# Tuning a minibinder against transcription-repair coupling factor

The target was a sequence from a gammaproteobacterial transcription-repair coupling factor, possibly a single domain of the protein.

Target sequence: MDNTYLTTSELSKRIKYDERVIREQLKDSVLFEGVHYIRPFGGRKILFIWERVEEEMLSGVSMQSLITGL

The starting binder was a helical miniprotein of 75 residues: ENRPKRIFRVLGRRGMIDLAYHAYKIIKALYLILYMLKKEAKKASGKGRKIIEKIMEIIRKILEKVIEFLEKLIQ

Here is the predicted structure of the unmutated complex.
Amino acid sequence: MDNTYLTTSELSKRIKYDERVIREQLKDSVLFEGVHYIRPFGGRKILFIWERVEEEMLSGVSMQSLITGL
Amino acid sequence: ENRPKRIFRVLGRRGMIDLAYHAYKIIKALYLILYMLKKEAKKASGKGRKIIEKIMEIIRKILEKVIEFLEKLIQ
Repeated sequence: MDNTYLTTSELSKRIKYDERVIREQLKDSVLFEGVHYIRPFGGRKILFIWERVEEEMLSGVSMQSLITGL
Repeated sequence: ENRPKRIFRVLGRRGMIDLAYHAYKIIKALYLILYMLKKEAKKASGKGRKIIEKIMEIIRKILEKVIEFLEKLIQ
């Protein structure tokens, strides 16, 4: 199974969200480290795992919305 | 020893990332089941409602353990 690794800029172009929105509104509230993105070589750079971001985007139900409805 | 550290020795970094994603999907599925059961419990009465609420409590306990497991995987 092959994963496609994207920088924030590359992800921004694919999903049509500004880089600022990705960093400030999606990262760590919808897209999580170790799940949807990694820090290669233990550094500060992040790479998103496209296939997992896409699945999250298409699910129509966020983790947060489910928790809120309980 | 911490269970996530033992699993890391078996799976390597790529395996840990894959396992974390499966755990994440399980957590979402469990929250969805709880949401649906909550709605069914509101429609039910008497013993039926109490049975649904008992099942929900079991699922919440499982959910807590899976969340703890995921958190240790991704530290």

The site on the target combined a loop bearing Phe32 and Val35, a charged helical patch formed by Arg52, Glu55 and Glu56, and a hydrophobic stretch from Met63 to Leu70. The binder lay across these mainly through its helix 2.

All structures and effects on binding described here were predicted by computation, and none was measured. Each variant was built from the best design up to that point, called the reference, and compared with it. Swaps always refer to binder positions.

## 1. Y24V

The swap Y24V, in helix 2, made the modelled interaction much weaker. The binder's Tyr24 had nestled among target residues Phe32, Val35, His36, Glu56 and Met63, and had hydrogen-bonded to Glu56. With valine, the binder could not be placed reliably. Valine is hydrophobic, but it probably lacked the reach to fill this space, and it has no hydroxyl.

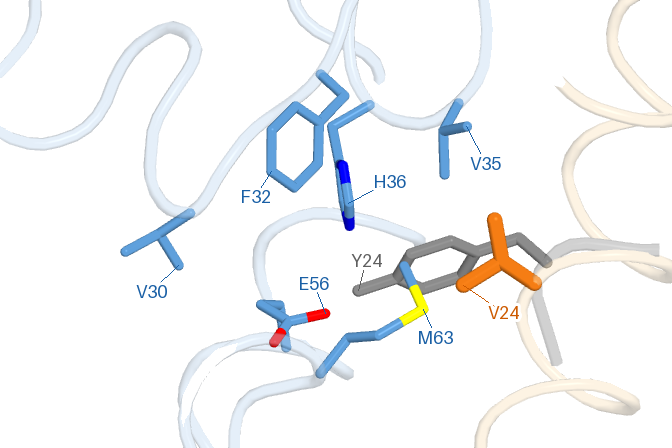
The Y24V swap, with the old side chain in gray, the new one in orange, and target residues including Phe32, Val35 and Glu56 in blue. The close-ups each come from a single predicted structure, whose polar contacts are dashed; some don't hold up in repeat predictions, and the text doesn't count them.

## 2. Y24D

Aspartate at the same position, Y24D, brought a large predicted loss. Again no dependable binding arrangement emerged. A negative charge near the target's Glu56 may have hurt, but since neutral valine also failed, the missing tyrosine was the simpler explanation.

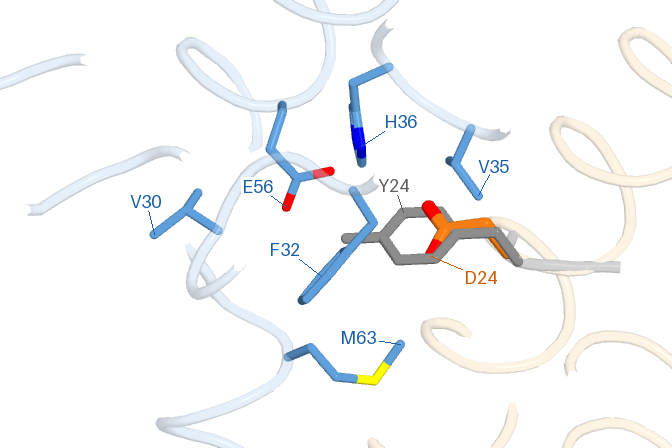
Y24D overlaid on the earlier design's pose, near target Phe32, His36, Glu56 and Met63.

## 3. R14E, Y24T and L32M

Combining R14E in helix 1 with Y24T and L32M in helix 2 weakened the modelled interaction sharply. In the reference, binder Arg14 had hydrogen-bonded to the backbone of target Met1, and binder Leu32 had rested against target Leu66. The variant's placement was too uncertain to read new contacts. Losing Tyr24 was the likeliest cause, given the earlier variants, although the other swaps could have contributed.

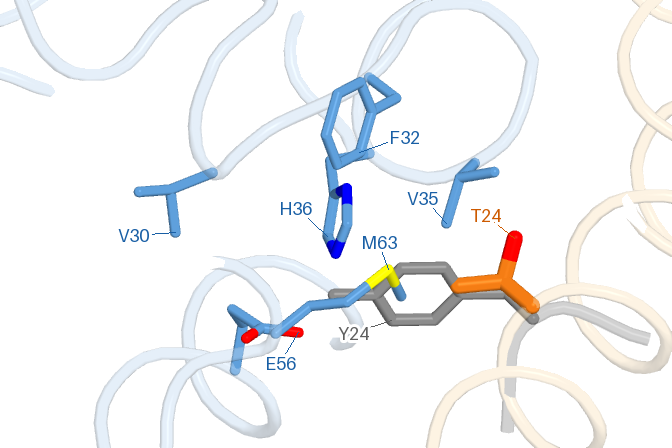
Y24T among target residues Val30, Phe32, Val35, His36, Glu56 and Met63.

## 4. L19F, H22E and L37M

The helix 2 swaps L19F, H22E and L37M together produced a predicted gain. None of these positions touched the target consistently before or after, and binder Ile74 lost its contact with target Gly34. The contacts therefore did not explain the gain, and no single swap could be credited. All three were carried forward in the new reference.

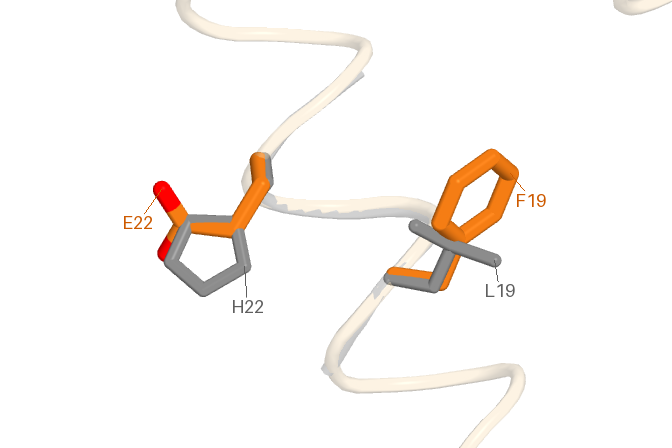
L19F and H22E, with no target residue near enough to be drawn.

## 5. I59V

In helix 3, I59V left the modelled interaction essentially unchanged. Neither isoleucine nor the smaller valine made lasting contact with the target, so trimming a methyl group here apparently mattered little. The reference kept Ile59.

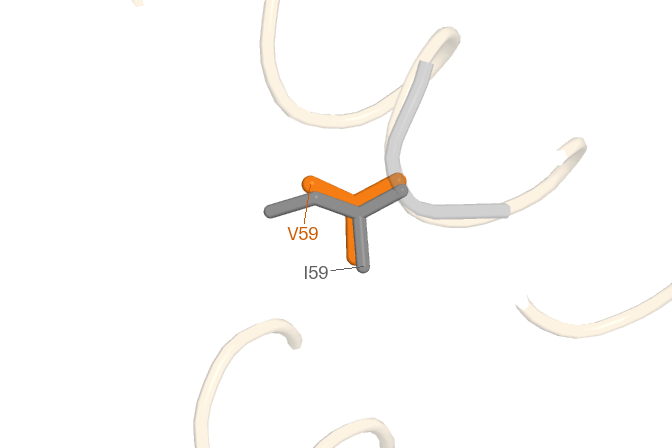
I59V, with no target residue in close range.

## 6. Y31F

Removing a hydroxyl from helix 2 with Y31F gave neither a predicted gain nor a loss. Phenylalanine lay against target Met63, Leu66, Ile67 and Leu70 just as tyrosine had, suggesting that the ring was what this hydrophobic surface needed. The swap was not adopted.

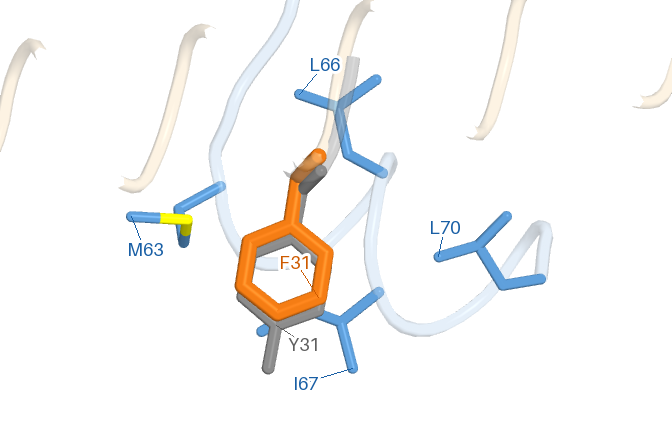
Y31F beside target Met63, Leu66, Ile67 and Leu70.

## 7. Y35F

One helical turn further along, Y35F made no appreciable difference to predicted binding. Both rings contacted target Leu66 and Gly69, so this hydroxyl also appeared dispensable. Tyr35 stayed in the reference.

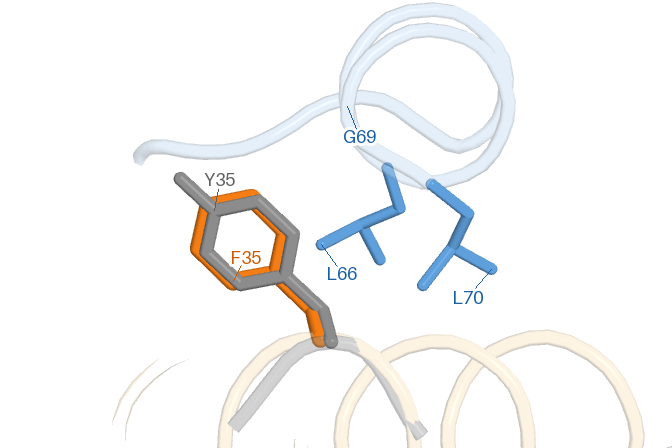
Y35F with target Leu66, Gly69 and Leu70.

## 8. K28F

The helix 2 swap K28F caused a large predicted loss. Binder Lys28 had formed a salt bridge with target Glu56 and hydrogen bonds to Ser59 and the backbone of Val61, while its chain ran along Val61, Ser62, Met63 and Leu66. The variant had no trustworthy bound position. A rigid, uncharged ring cannot supply those polar bonds, and it may also have fitted poorly where the flexible lysine had been.

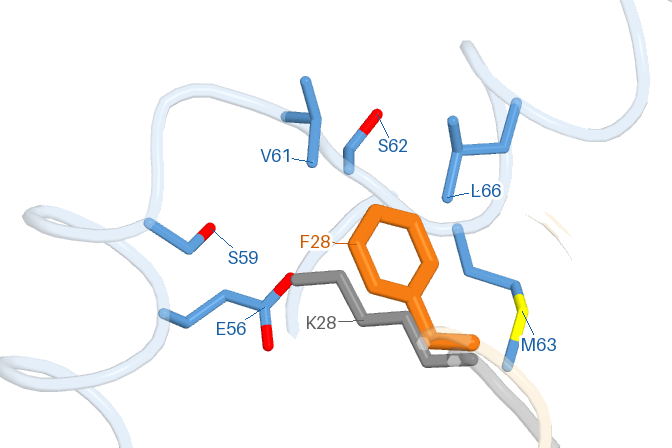
K28F superimposed on the earlier design's pose, near target Glu56, Ser59, Val61 and Met63.

## 9. P4L

With P4L in helix 1, the modelled interaction became much stronger. Pro4 had made no stable contact, whereas Leu4 settled against target Met63. Its neighbours joined in: binder Lys5 hydrogen-bonded to the backbone of target Asp28, and both Lys5 and binder Phe8 met target Phe32. Binder Ile17 lost its contact with target Ile38.

Leucine suits a methionine surface, and removing proline's backbone restriction may have helped helix 1 lie against the target. The swap was carried forward, and this variant became the reference.

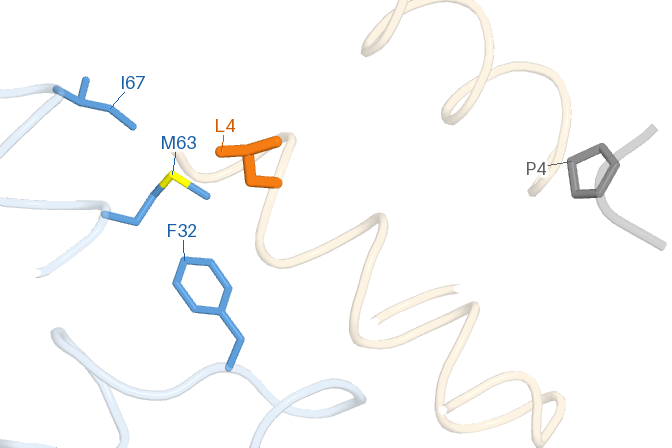
P4L, with the old binder laid onto the new pose, near target Phe32, Met63 and Ile67.

## 10. K5V, D18V and L34A

A variant carrying K5V in helix 1 and D18V and L34A in helix 2 showed a predicted loss. Binder Val5 still touched target Phe32 but could not hydrogen-bond to the Asp28 backbone. Binder Asp18's salt bridge with target Arg52 gave way to a glancing contact, while binder Ala34 still reached target Leu70.

A new salt bridge between binder Arg9 and target Glu33 did not make up the difference. The lost polar bonds were plausible causes, though neither was tested alone.

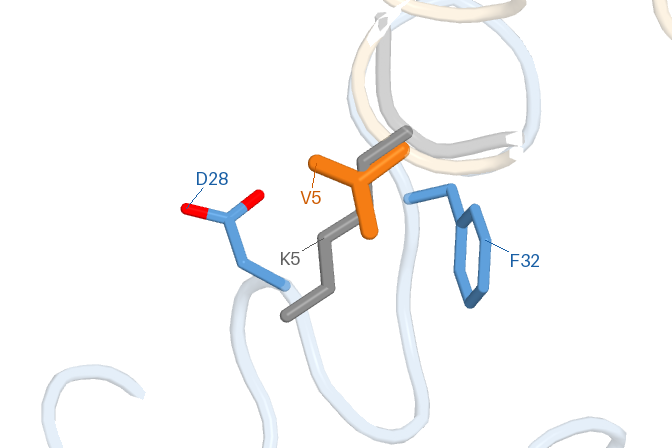
K5V next to target Asp28 and Phe32.

## 11. K39E

Reversing a charge in helix 2 with K39E left predicted binding about level. Neither side chain engaged the target steadily, which probably explained the indifference to charge. The reference retained Lys39.

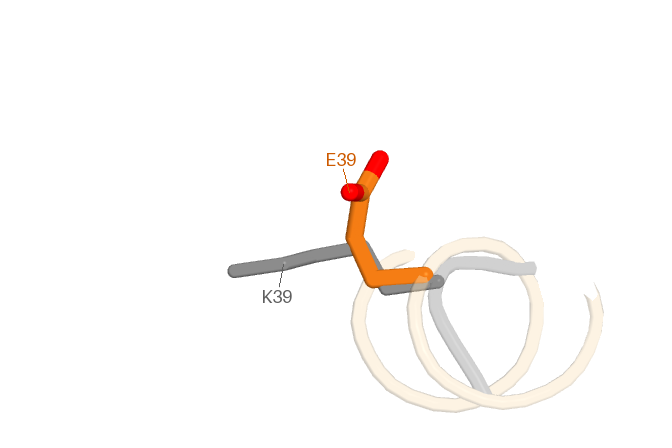
K39E, with no target residue close enough to show.

## 12. L30F, M37L and K39E

After the helix 2 swaps L30F, M37L and K39E, the modelled interaction was about as strong as before. These positions had no persistent target contact in either design. Restoring Leu37 without an evident cost hinted that Met37 was not essential to the gain in variant 4, though the accompanying swaps prevented a firm conclusion. None was kept.

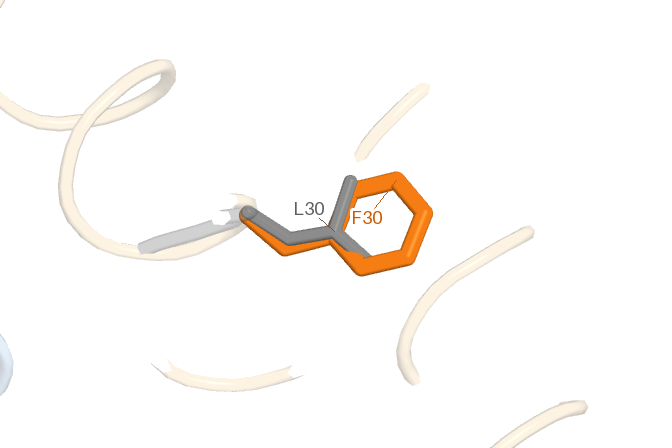
L30F, with no target residue nearby to draw.

## 13. G12Y

Adding a large side chain to helix 1 through G12Y made the modelled interaction weaker. Glycine had only grazed target Gly34. Tyrosine pressed against target Gly34 and Ile38 and hydrogen-bonded to the backbone of Arg39, and binder Ile17 also gained contact with Gly34.

However, target Glu33 lost both its backbone hydrogen bond with binder Arg9 and its salt bridge with binder Arg13. Although Arg13 also left the similarly charged target Arg39, the bulky ring seemed to displace more useful contacts than it added.

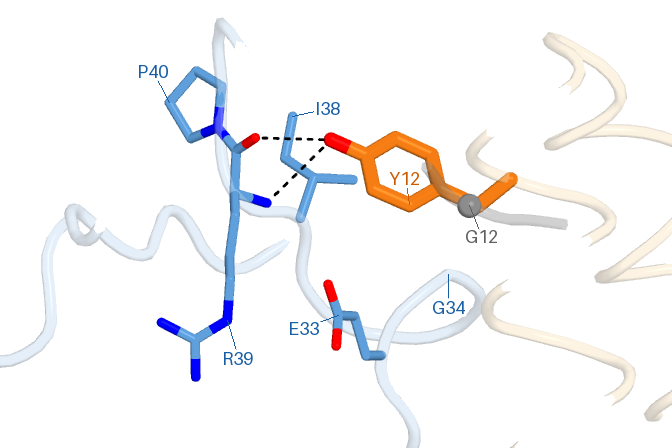
G12Y with target Glu33, Gly34, Ile38, Arg39 and Pro40.

## 14. I27N

The swap I27N, in helix 2, had little predicted effect. Isoleucine had leaned on target Met63, which the polar asparagine scarcely reached. That contact appeared expendable, perhaps because other binder residues also covered Met63. The reference was unchanged.

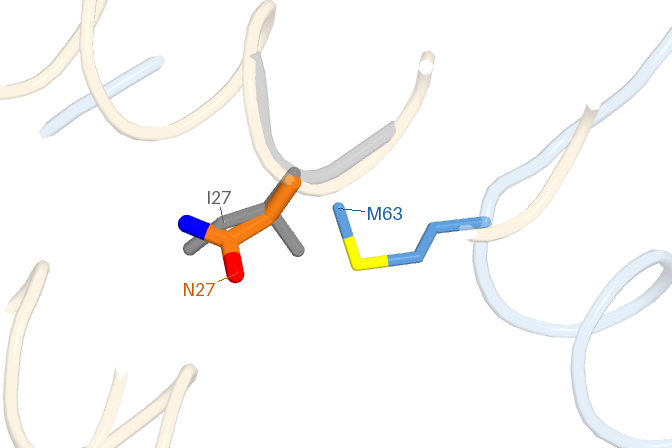
I27N beside target Met63.

## 15. R13Y, I17E and Y21F

Together, R13Y in helix 1 and I17E and Y21F in helix 2 led to a predicted loss. Binder Tyr13 made no regular contact in place of arginine's salt bridge with target Glu33. Binder Glu17 preserved the backbone hydrogen bond to target Arg52 and added contact with Ile38. Binder Phe21 stayed against target Arg52 but lost tyrosine's contact with Val35 and its hydrogen bond to Glu55. The missing bonds to the target's glutamates offered a likely explanation, but the swaps' effects could not be separated.

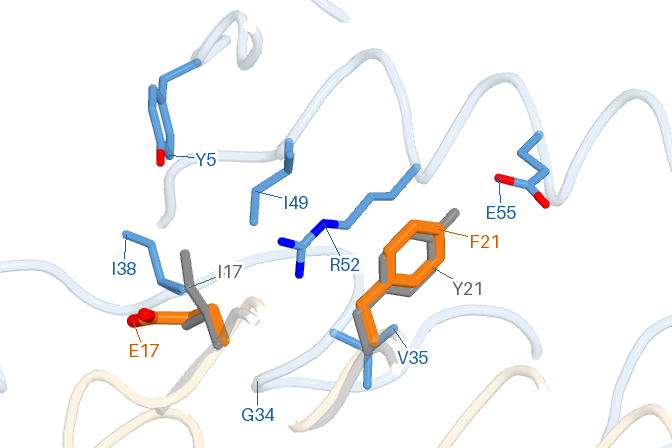
I17E and Y21F among target residues including Val35, Ile38, Arg52 and Glu55.

## 16. L32W

Enlarging a helix 2 side chain with L32W neither strengthened nor weakened the modelled interaction appreciably. Tryptophan met target Leu66 as leucine had and found no new partner, so its bulk seemed tolerated without being useful. Leu32 remained in the reference.

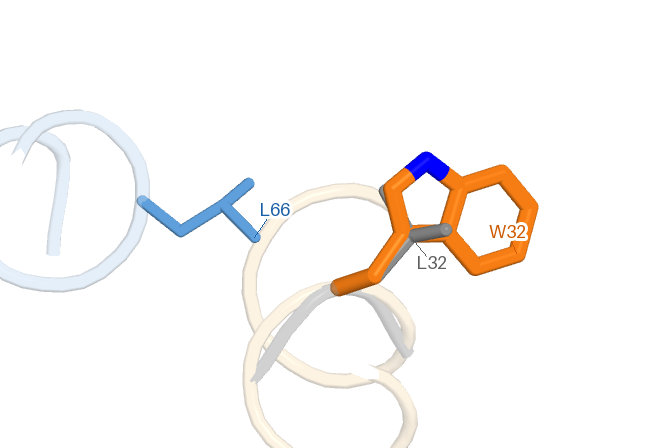
L32W next to target Leu66.

## 17. I26M, I27V and K28N

The adjacent helix 2 swaps I26M, I27V and K28N weakened the modelled interaction. Binder position 26 still made no sustained contact, and Val27 still touched target Met63. Binder Asn28 retained only the Met63 contact, losing lysine's salt bridge and hydrogen bonds. Elsewhere, binder Leu4, Phe8 and Tyr24 lost their packing against target Met63, Phe32 and Glu56, respectively. As with K28F, removing lysine was the probable cause, although this variant did not isolate it.

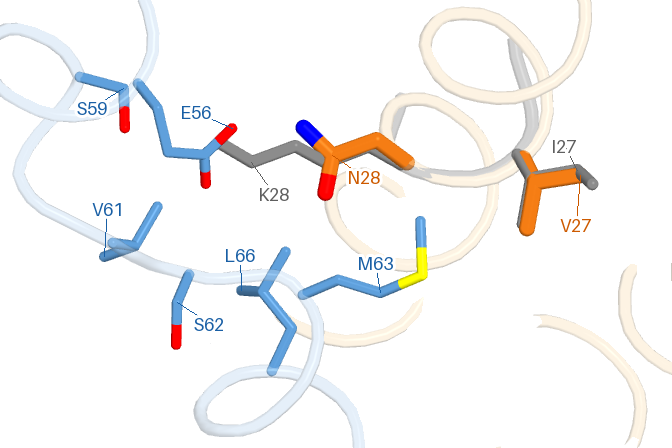
K28N and I27V near target Glu56, Ser59, Val61, Met63 and Leu66.

## The final design

The best design was variant 9, which carried P4L together with L19F, H22E and L37M. Its modelled interaction was much stronger than that of the starting binder, and its interface was predicted with confidence.

Final sequence: ENRLKRIFRVLGRRGMIDFAYEAYKIIKALYLILYMMKKEAKKASGKGRKIIEKIMEIIRKILEKVIEFLEKLIQ

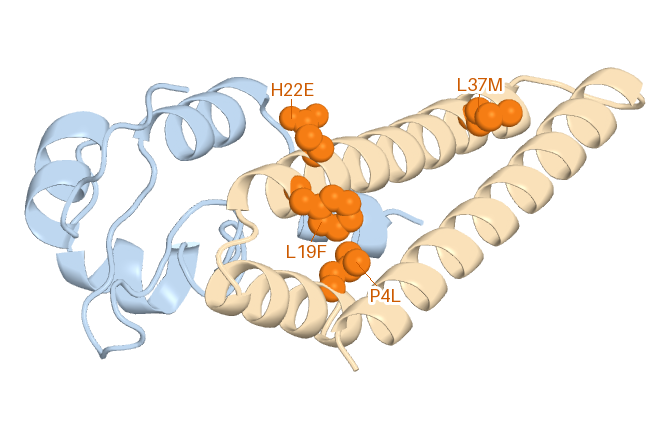
The whole final complex, with the target in pale blue, the binder in pale orange, and side chains that differ from the start as orange spheres.

## What this target wants from a binder

The predictions favored a helix 2 anchored by Tyr24, whose ring filled the space beside target Phe32 and Val35, and by Lys28, whose amine reached target Glu56, Ser59 and the Val61 backbone. Leucine at binder position 4 was strongly favored over proline, meeting target Met63 as more of helix 1 joined the interface. Along the target's hydrophobic stretch, tyrosine or phenylalanine served at binder positions 31 and 35, and leucine or tryptophan at 32.

With less certainty, because the evidence came from combined swaps, the predictions favored keeping binder Lys5, Arg13, Asp18 and Tyr21 as polar partners for the target's Asp28 backbone, Glu33, Arg52 and Glu55, respectively. They argued against small side chains at binder position 24, against giving up the lysine at 28, and against a bulky ring at 12, even one that made new contacts of its own.